Designing a minibinder against the YdaS antitoxin

This site on YdaS, the antitoxin of the YdaST toxin-antitoxin system from Burkholderiales, mixes nonpolar side chains with charges of both signs. A binder has to cover the greasy surface while accommodating the acidic and basic groups beside it.

Target sequence: MDQFANTVIDRLGGTSAVARICECKPPSVHQWRTDGIPKPRLQFLRVAYPKAFEGLDHLKPAQPVAA

Starting binder, 94 residues: SREELREFVIKVLSGIVKLLEIKAEEVKRSNPRLYRIIKKKIREFKRTRRKVERNPGMPIEELERILERARKEFLHIMFKIERHEEEEARRRRQ

The predicted pose of the binder on its target:
Amino acid sequence: MDQFANTVIDRLGGTSAVARICECKPPSVHQWRTDGIPKPRLQFLRVAYPKAFEGLDHLKPAQPVAA
Amino acid sequence: SREELREFVIKVLSGIVKLLEIKAEEVKRSNPRLYRIIKKKIREFKRTRRKVERNPGMPIEELERILERARKEFLHIMFKIERHEEEEARRRRQ
Repeated sequence: MDQFANTVIDRLGGTSAVARICECKPPSVHQWRTDGIPKPRLQFLRVAYPKAFEGLDHLKPAQPVAA
Repeated sequence: SREELREFVIKVLSGIVKLLEIKAEEVKRSNPRLYRIIKKKIREFKRTRRKVERNPGMPIEELERILERARKEFLHIMFKIERHEEEEARRRRQ
């Protein structure tokens, strides 16, 4: 369980909303809640939606194996 | 709205350019070929941003196509950068 990923996903409107943003399947985004957001996806969300990442310095994101 | 999407697309392209400029400088010495690839992509993203900035009436469909392409191209180059960073980390451990 990745609290950082969960917070970002929830701020962006939930699993389905992030799936639409990333043009991927909702089960993949749901899995990110456990495994963490893959770094390239995370960086895209960071540049596109910087407000979703405000105030999260206290959380450490998990880094899933190359996916 | 169309204008909100247009402003969002400009913001995304600007964020992409800013990040990629940082990444380009980080790899310039260790991977000059990747540096050139990143610099080429930065120029392309800047041209696209100017196109959007110069067309206040750009149709929603075109804005959506630009955003989708920017997302795909950004992910592609970031996967290349990540692989380079992993190779650098492994080499330093040897």

Initially, F8, V12 and L19 on binder helix 1 lie against the target's V47, A48 and Y49. Binder helix 3 covers the target's P40 and F44, near its acidic E23 and basic K39 and R41. All structures and outcomes here are computed rather than measured, and real binding may differ. Every mutation is in the binder and is judged against the incumbent, the best design so far.

Variant 1. F79Y/E85V changes two helix 3 residues: F79 rests on target P40, and E85 forms a salt bridge with target K39. After these mutations, the binder is predicted to bind more tightly, and it becomes the incumbent. Y79 keeps an aromatic ring on the proline, while V85 makes no lasting contact. The salt bridge appears dispensable, but neither mutation can be credited alone.

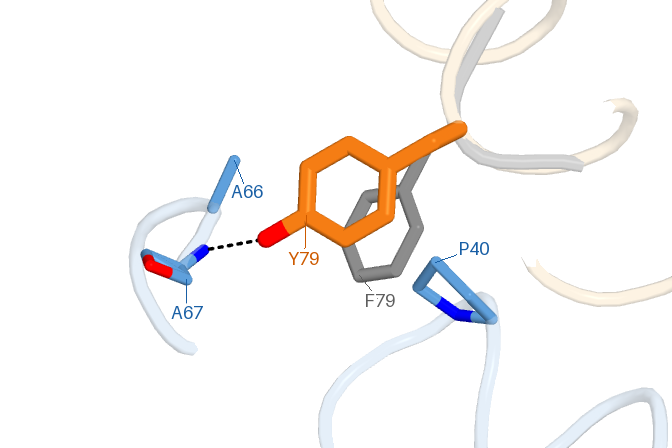
F79Y is shown with the old side chain in gray, the new one in orange, and target P40, A66 and A67 in blue. In every panel, a dashed line is a polar contact in that particular model; the discussion ignores those that don't recur across predictions.

Variant 2. L19M replaces a helix 1 leucine that touches target Q43 and V47. Modelled with the target, the variant seems no different as a binder, and the incumbent stays. Methionine meets the same residues, and binder E82 picks up a contact with target P40. Either nonpolar side chain apparently serves here.

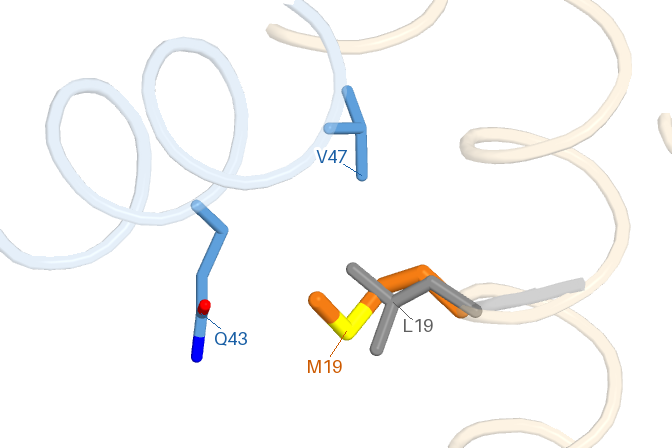
L19M is shown beside target Q43 and V47.

Variant 3. G15M adds a long side chain where a helix 1 glycine only grazes target V47. Applied to the incumbent, it is predicted to disfavor binding strongly and is dropped. No reliable bound arrangement emerges. There may be too little room for methionine where the helix approaches the target.

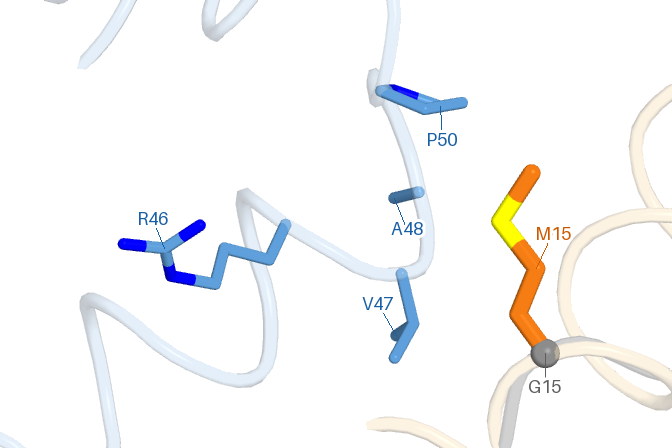
G15M is laid onto the incumbent's pose near target R46, V47, A48 and P50.

Variant 4. K11E reverses the charge of a helix 1 lysine with no persistent target contact. The computed effect is highly unfavorable, so K11 stays. The binder can no longer be placed with confidence, a result the contacts do not explain.

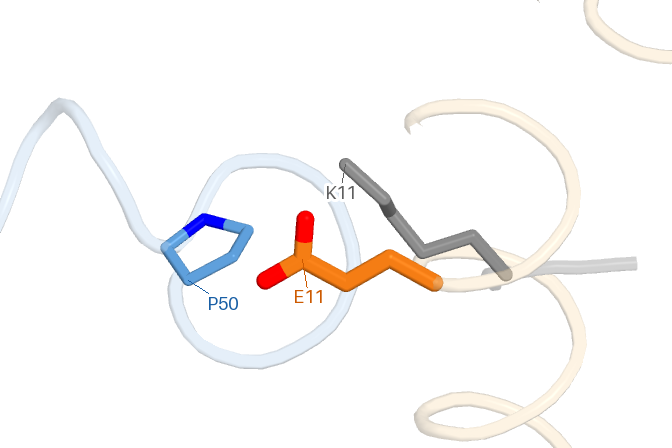
K11E is shown with target P50.

Variant 5. R71M alters a helix 3 arginine that hydrogen-bonds to the backbone of target C22, lies against target C22, E23 and F44, and forms a salt bridge with that glutamate. It also sits near the like charge of target R41. After R71M, the binder is expected to bind far more loosely, and the mutation is discarded. Its placement is uncertain, plausibly because methionine preserves a long, flexible chain but neither polar interaction.

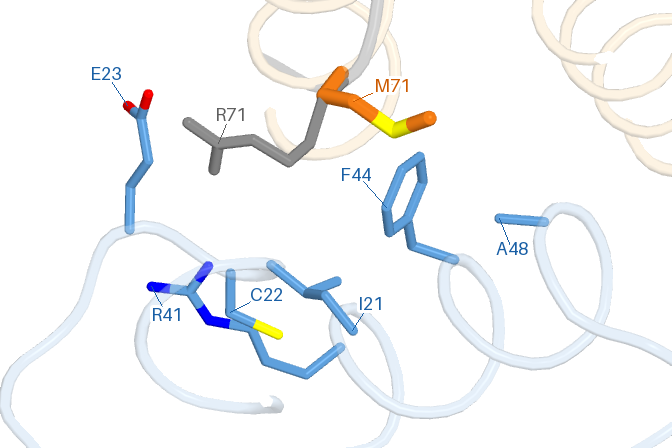
R71M is overlaid on the incumbent's pose beside target C22, E23, R41 and F44.

Variant 6. R71W puts a large aromatic ring in place of the same arginine, next to target C22, E23 and F44. The modelled variant appears a much weaker binder and is set aside. It has no well-defined pose. Tryptophan can donate a hydrogen bond, but its rigid, neutral ring probably cannot replace arginine's reach and charge.

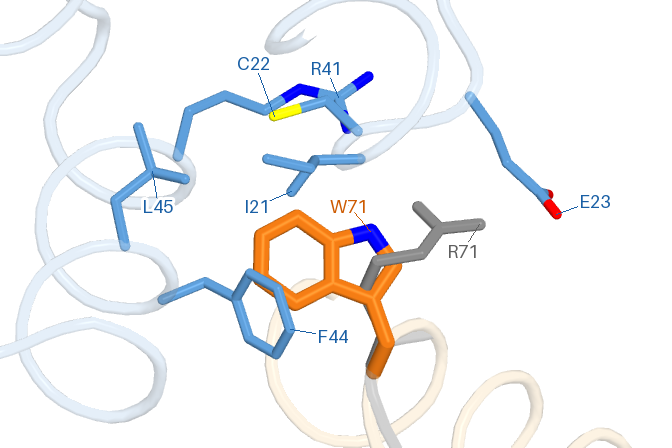
R71W is laid onto the incumbent's pose near target C22, E23, F44 and L45.

Variant 7. R71D swaps that arginine, the partner of target E23, for a short acid. It is predicted to work heavily against binding, so R71 remains. Again no dependable complex results. Aspartate might attract target R41, but it likely repels target E23, and its side chain cannot donate the hydrogen bond.

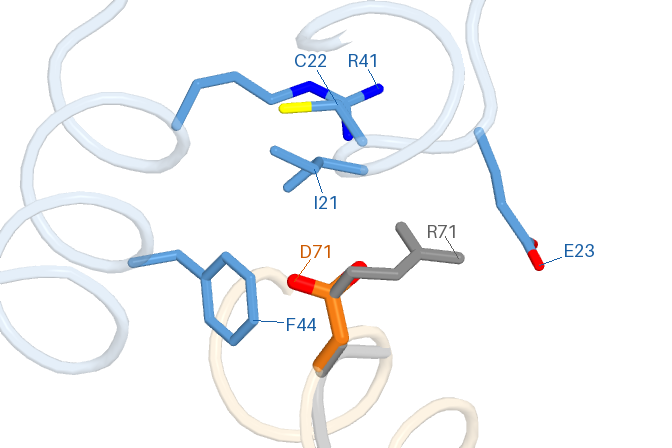
R71D is superimposed on the incumbent's pose with target C22, E23, R41 and F44.

Variant 8. F8V shrinks a helix 1 residue that sits against target A48 and Y49. The prediction is strongly unfavorable, and F8 is retained. The variant finds no convincing position on the target. In the incumbent's arrangement, valine may be too short to reach the surface that the ring covers.

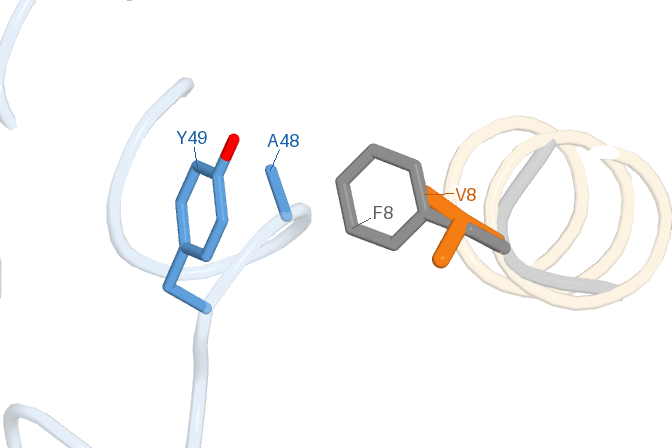
F8V is laid onto the incumbent's pose beside target A48 and Y49.

Variant 9. Y79R exchanges the helix 3 ring on target P40 for a positive side chain. After this mutation, predicted binding is far looser, and the incumbent stands. The bound geometry is unresolved. A positive charge may be poorly suited to a proline flanked by target K39 and R41.

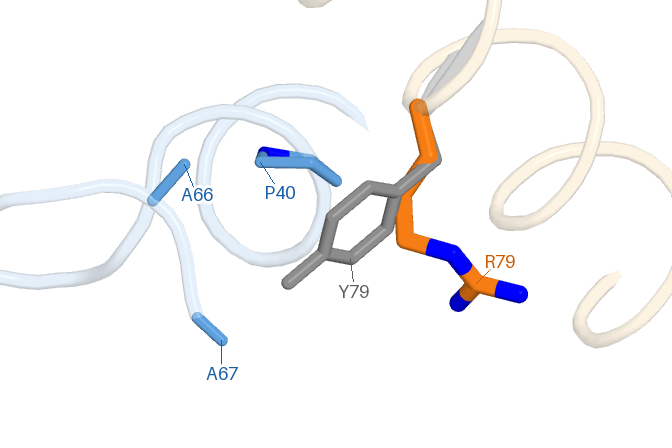
Y79R is overlaid on the incumbent's pose with target P40, A66 and A67.

Variant 10. E68R reverses the charge of a helix 3 glutamate that touches target E23. Modelled in the complex, the variant seems a stronger binder and becomes the incumbent. R68 keeps the contact and adds a salt bridge to the same residue. Turning repulsion into attraction is the likely benefit.

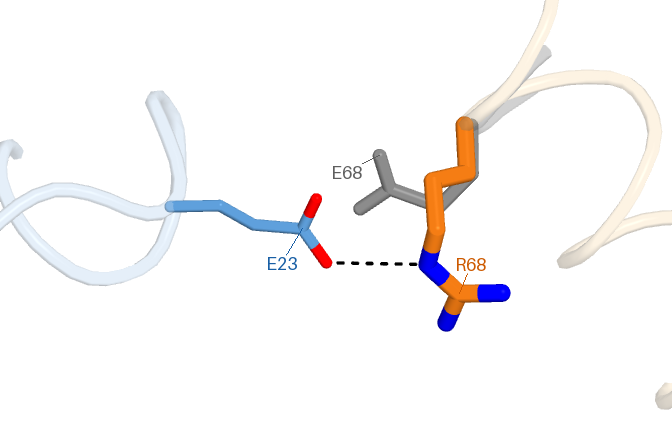
E68R is shown next to target E23.

Variant 11. Y79I substitutes a compact, branched side chain for the helix 3 tyrosine, which now touches target P40 and V65. Applied to the incumbent, it is predicted to favor binding greatly and is carried forward. I79 only brushes target R41, but the whole binder shifts. Binder F8 moves from target A48 and Y49 to P50 and K51, and binder V12 moves from target A48 to P50. The gain probably comes from this new seating, which removing the ring may allow.

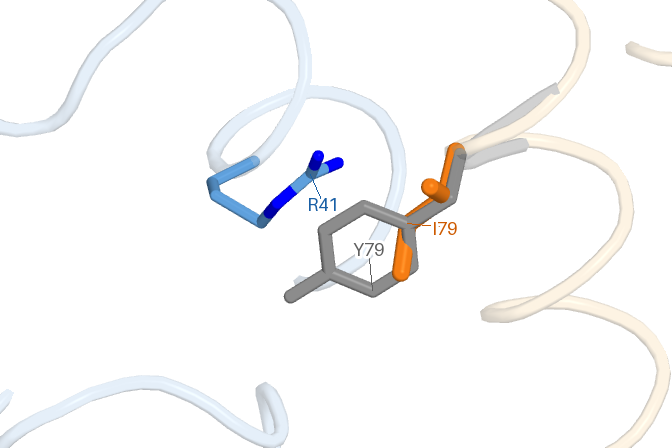
Y79I is shown near target R41, with the old binder laid onto the variant's pose.

Variant 12. L75R/E82Y changes two helix 3 residues. L75 now lies against target C22, E23 and F44, while E82 touches target P40 and forms a salt bridge with target R41. The computed effect is unfavorable, and neither mutation is kept. R75 retains leucine's neighbors, adding a salt bridge to target E23 and a hydrogen bond to the backbone of target I21. Y82 stays on target P40 and hydrogen-bonds to its backbone, but gives up the salt bridge. Binder H76 also loses its hydrogen bond and packing with target E23. The new polar contacts may not repay these losses, though the two mutations cannot be separated.

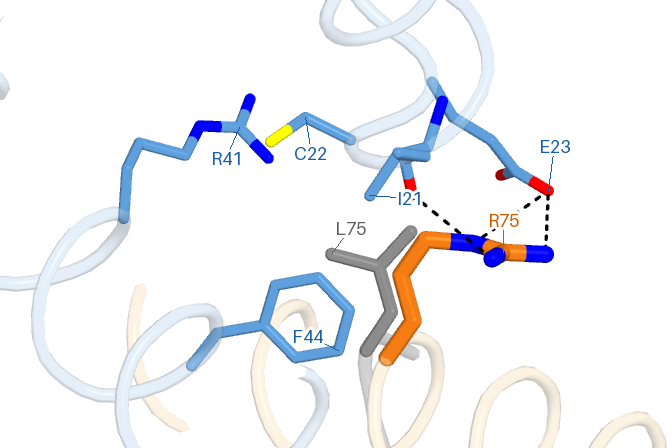
L75R is shown among target I21, C22, E23, R41 and F44.

Variant 13. F8E puts an acid in place of the helix 1 ring, now on target P50 and K51. After F8E, the binder is expected to bind about as before, so the incumbent stays. E8 contacts target K51 and forms a salt bridge with it, and binder V12 regains target A48. These may offset the lost ring. The contrast with F8V could reflect the different pose as well as the different chemistry.

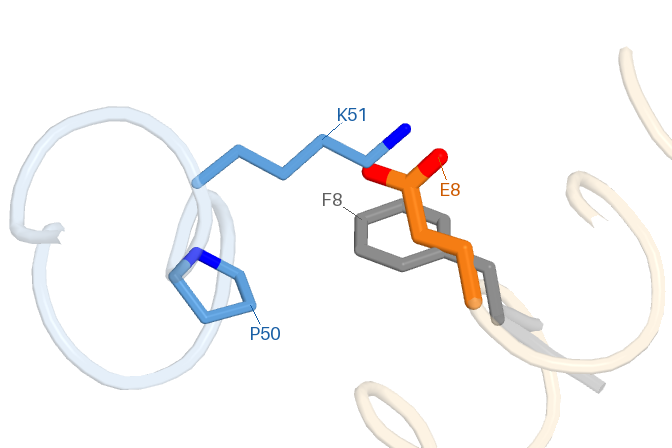
F8E is shown beside target P50 and K51.

Variant 14. R71M/I79Q acts on helix 3, where R71 now hydrogen-bonds to the backbone of target A48 and lies against A48 and Y49, and I79 skims target R41. The modelled variant seems a far weaker binder and is dropped. It slides back toward the earlier arrangement: M71 meets target C22, E23 and F44, Q79 meets target P40, and binder F8 and V12 leave target P50 for their former partners. Losing the newer seating likely matters, and either mutation could be responsible.

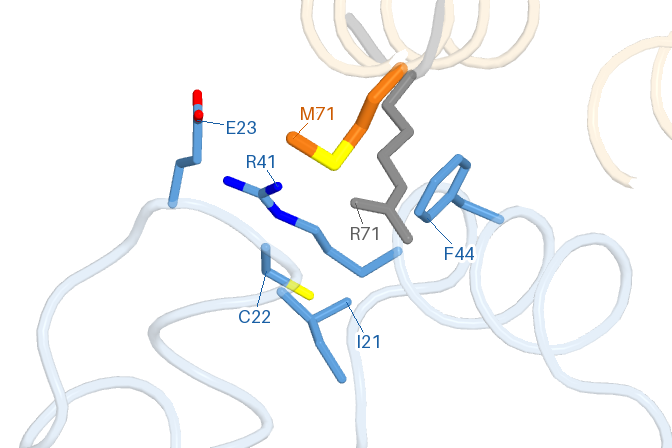
R71M is shown near target C22, E23, R41 and F44, with the old binder laid onto the variant's pose.

Variant 15. R71E/E82D reverses the helix 3 charge beside target A48 and Y49 and shortens the acid that reaches target P40 and R41. The pair is predicted to disfavor binding sharply and is not kept. No trustworthy pose results. Glutamate cannot donate arginine's hydrogen bond, a plausible cause given the other variants at position 71, although E82D may contribute.

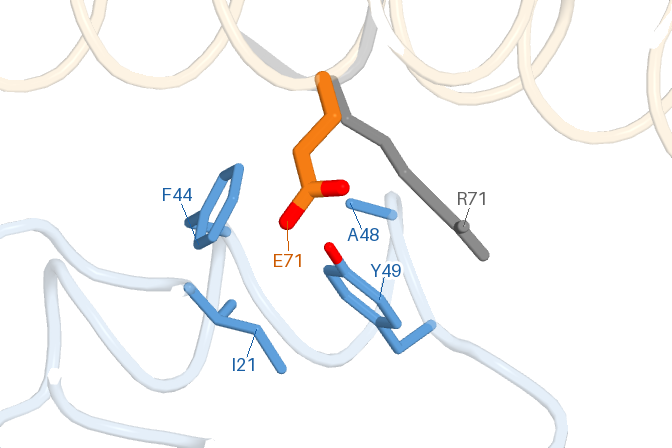
R71E is laid onto the incumbent's pose with target I21, F44, A48 and Y49.

Variant 16. F8M/E82H replaces the helix 1 ring on target P50 and K51 and the helix 3 acid on target P40 and R41. The prediction shows essentially no effect, and the incumbent remains. M8 keeps target P50, H82 keeps target P40 without the salt bridge, and binder V12 gains target A48. Both positions seem tolerant, unless opposing effects cancel.

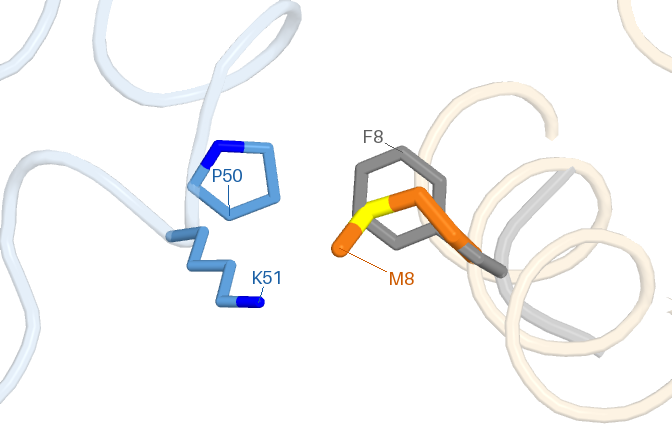
F8M is shown beside target P50 and K51.

The best design overall is variant 11, which carries E68R/F79I/E85V relative to the start and is predicted to bind far better, with a confidently modelled interface.

Final sequence: SREELREFVIKVLSGIVKLLEIKAEEVKRSNPRLYRIIKKKIREFKRTRRKVERNPGMPIEELERILRRARKEFLHIMIKIERHVEEEARRRRQ

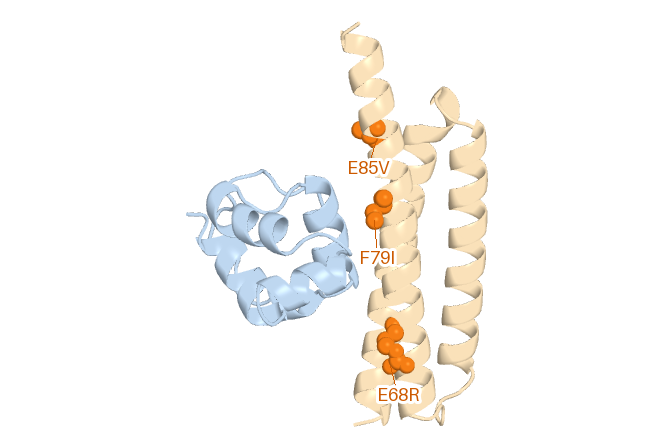
The final complex shows the target in pale blue and the binder in pale orange, with the E68R/F79I/E85V side chains as orange spheres.

The predictions favor a nonpolar core spread over two binder helices. On helix 1, F8 and V12 cover target P50, while I16 and L19 cover target V47. On helix 3, F74 lies on target F44, V47 and A48, and L75 on target C22, E23 and F44. Polar contacts surround this core: binder K23 with target Q43, H76 with target E23, E82 with target R41, and R71 with the backbone of target A48. Of these, arginine at 71 has the strongest support, since every variant lacking it has much weaker predicted binding.

The predictions also favor isoleucine over tyrosine at binder position 79, apparently for the seating it permits. Arginine is preferred to glutamate at 68, although its salt bridge belongs to the earlier pose and is not among the final contacts. Positions 8 and 82 accept some variety in the final pose. Results from the earlier pose argue against bulk at 15, an acid at 11, valine at 8 and arginine at 79. Finally, they give no reason to add polar bonds for their own sake, and the later L75R/E82Y result cautions against doing so at the cost of contacts already in place.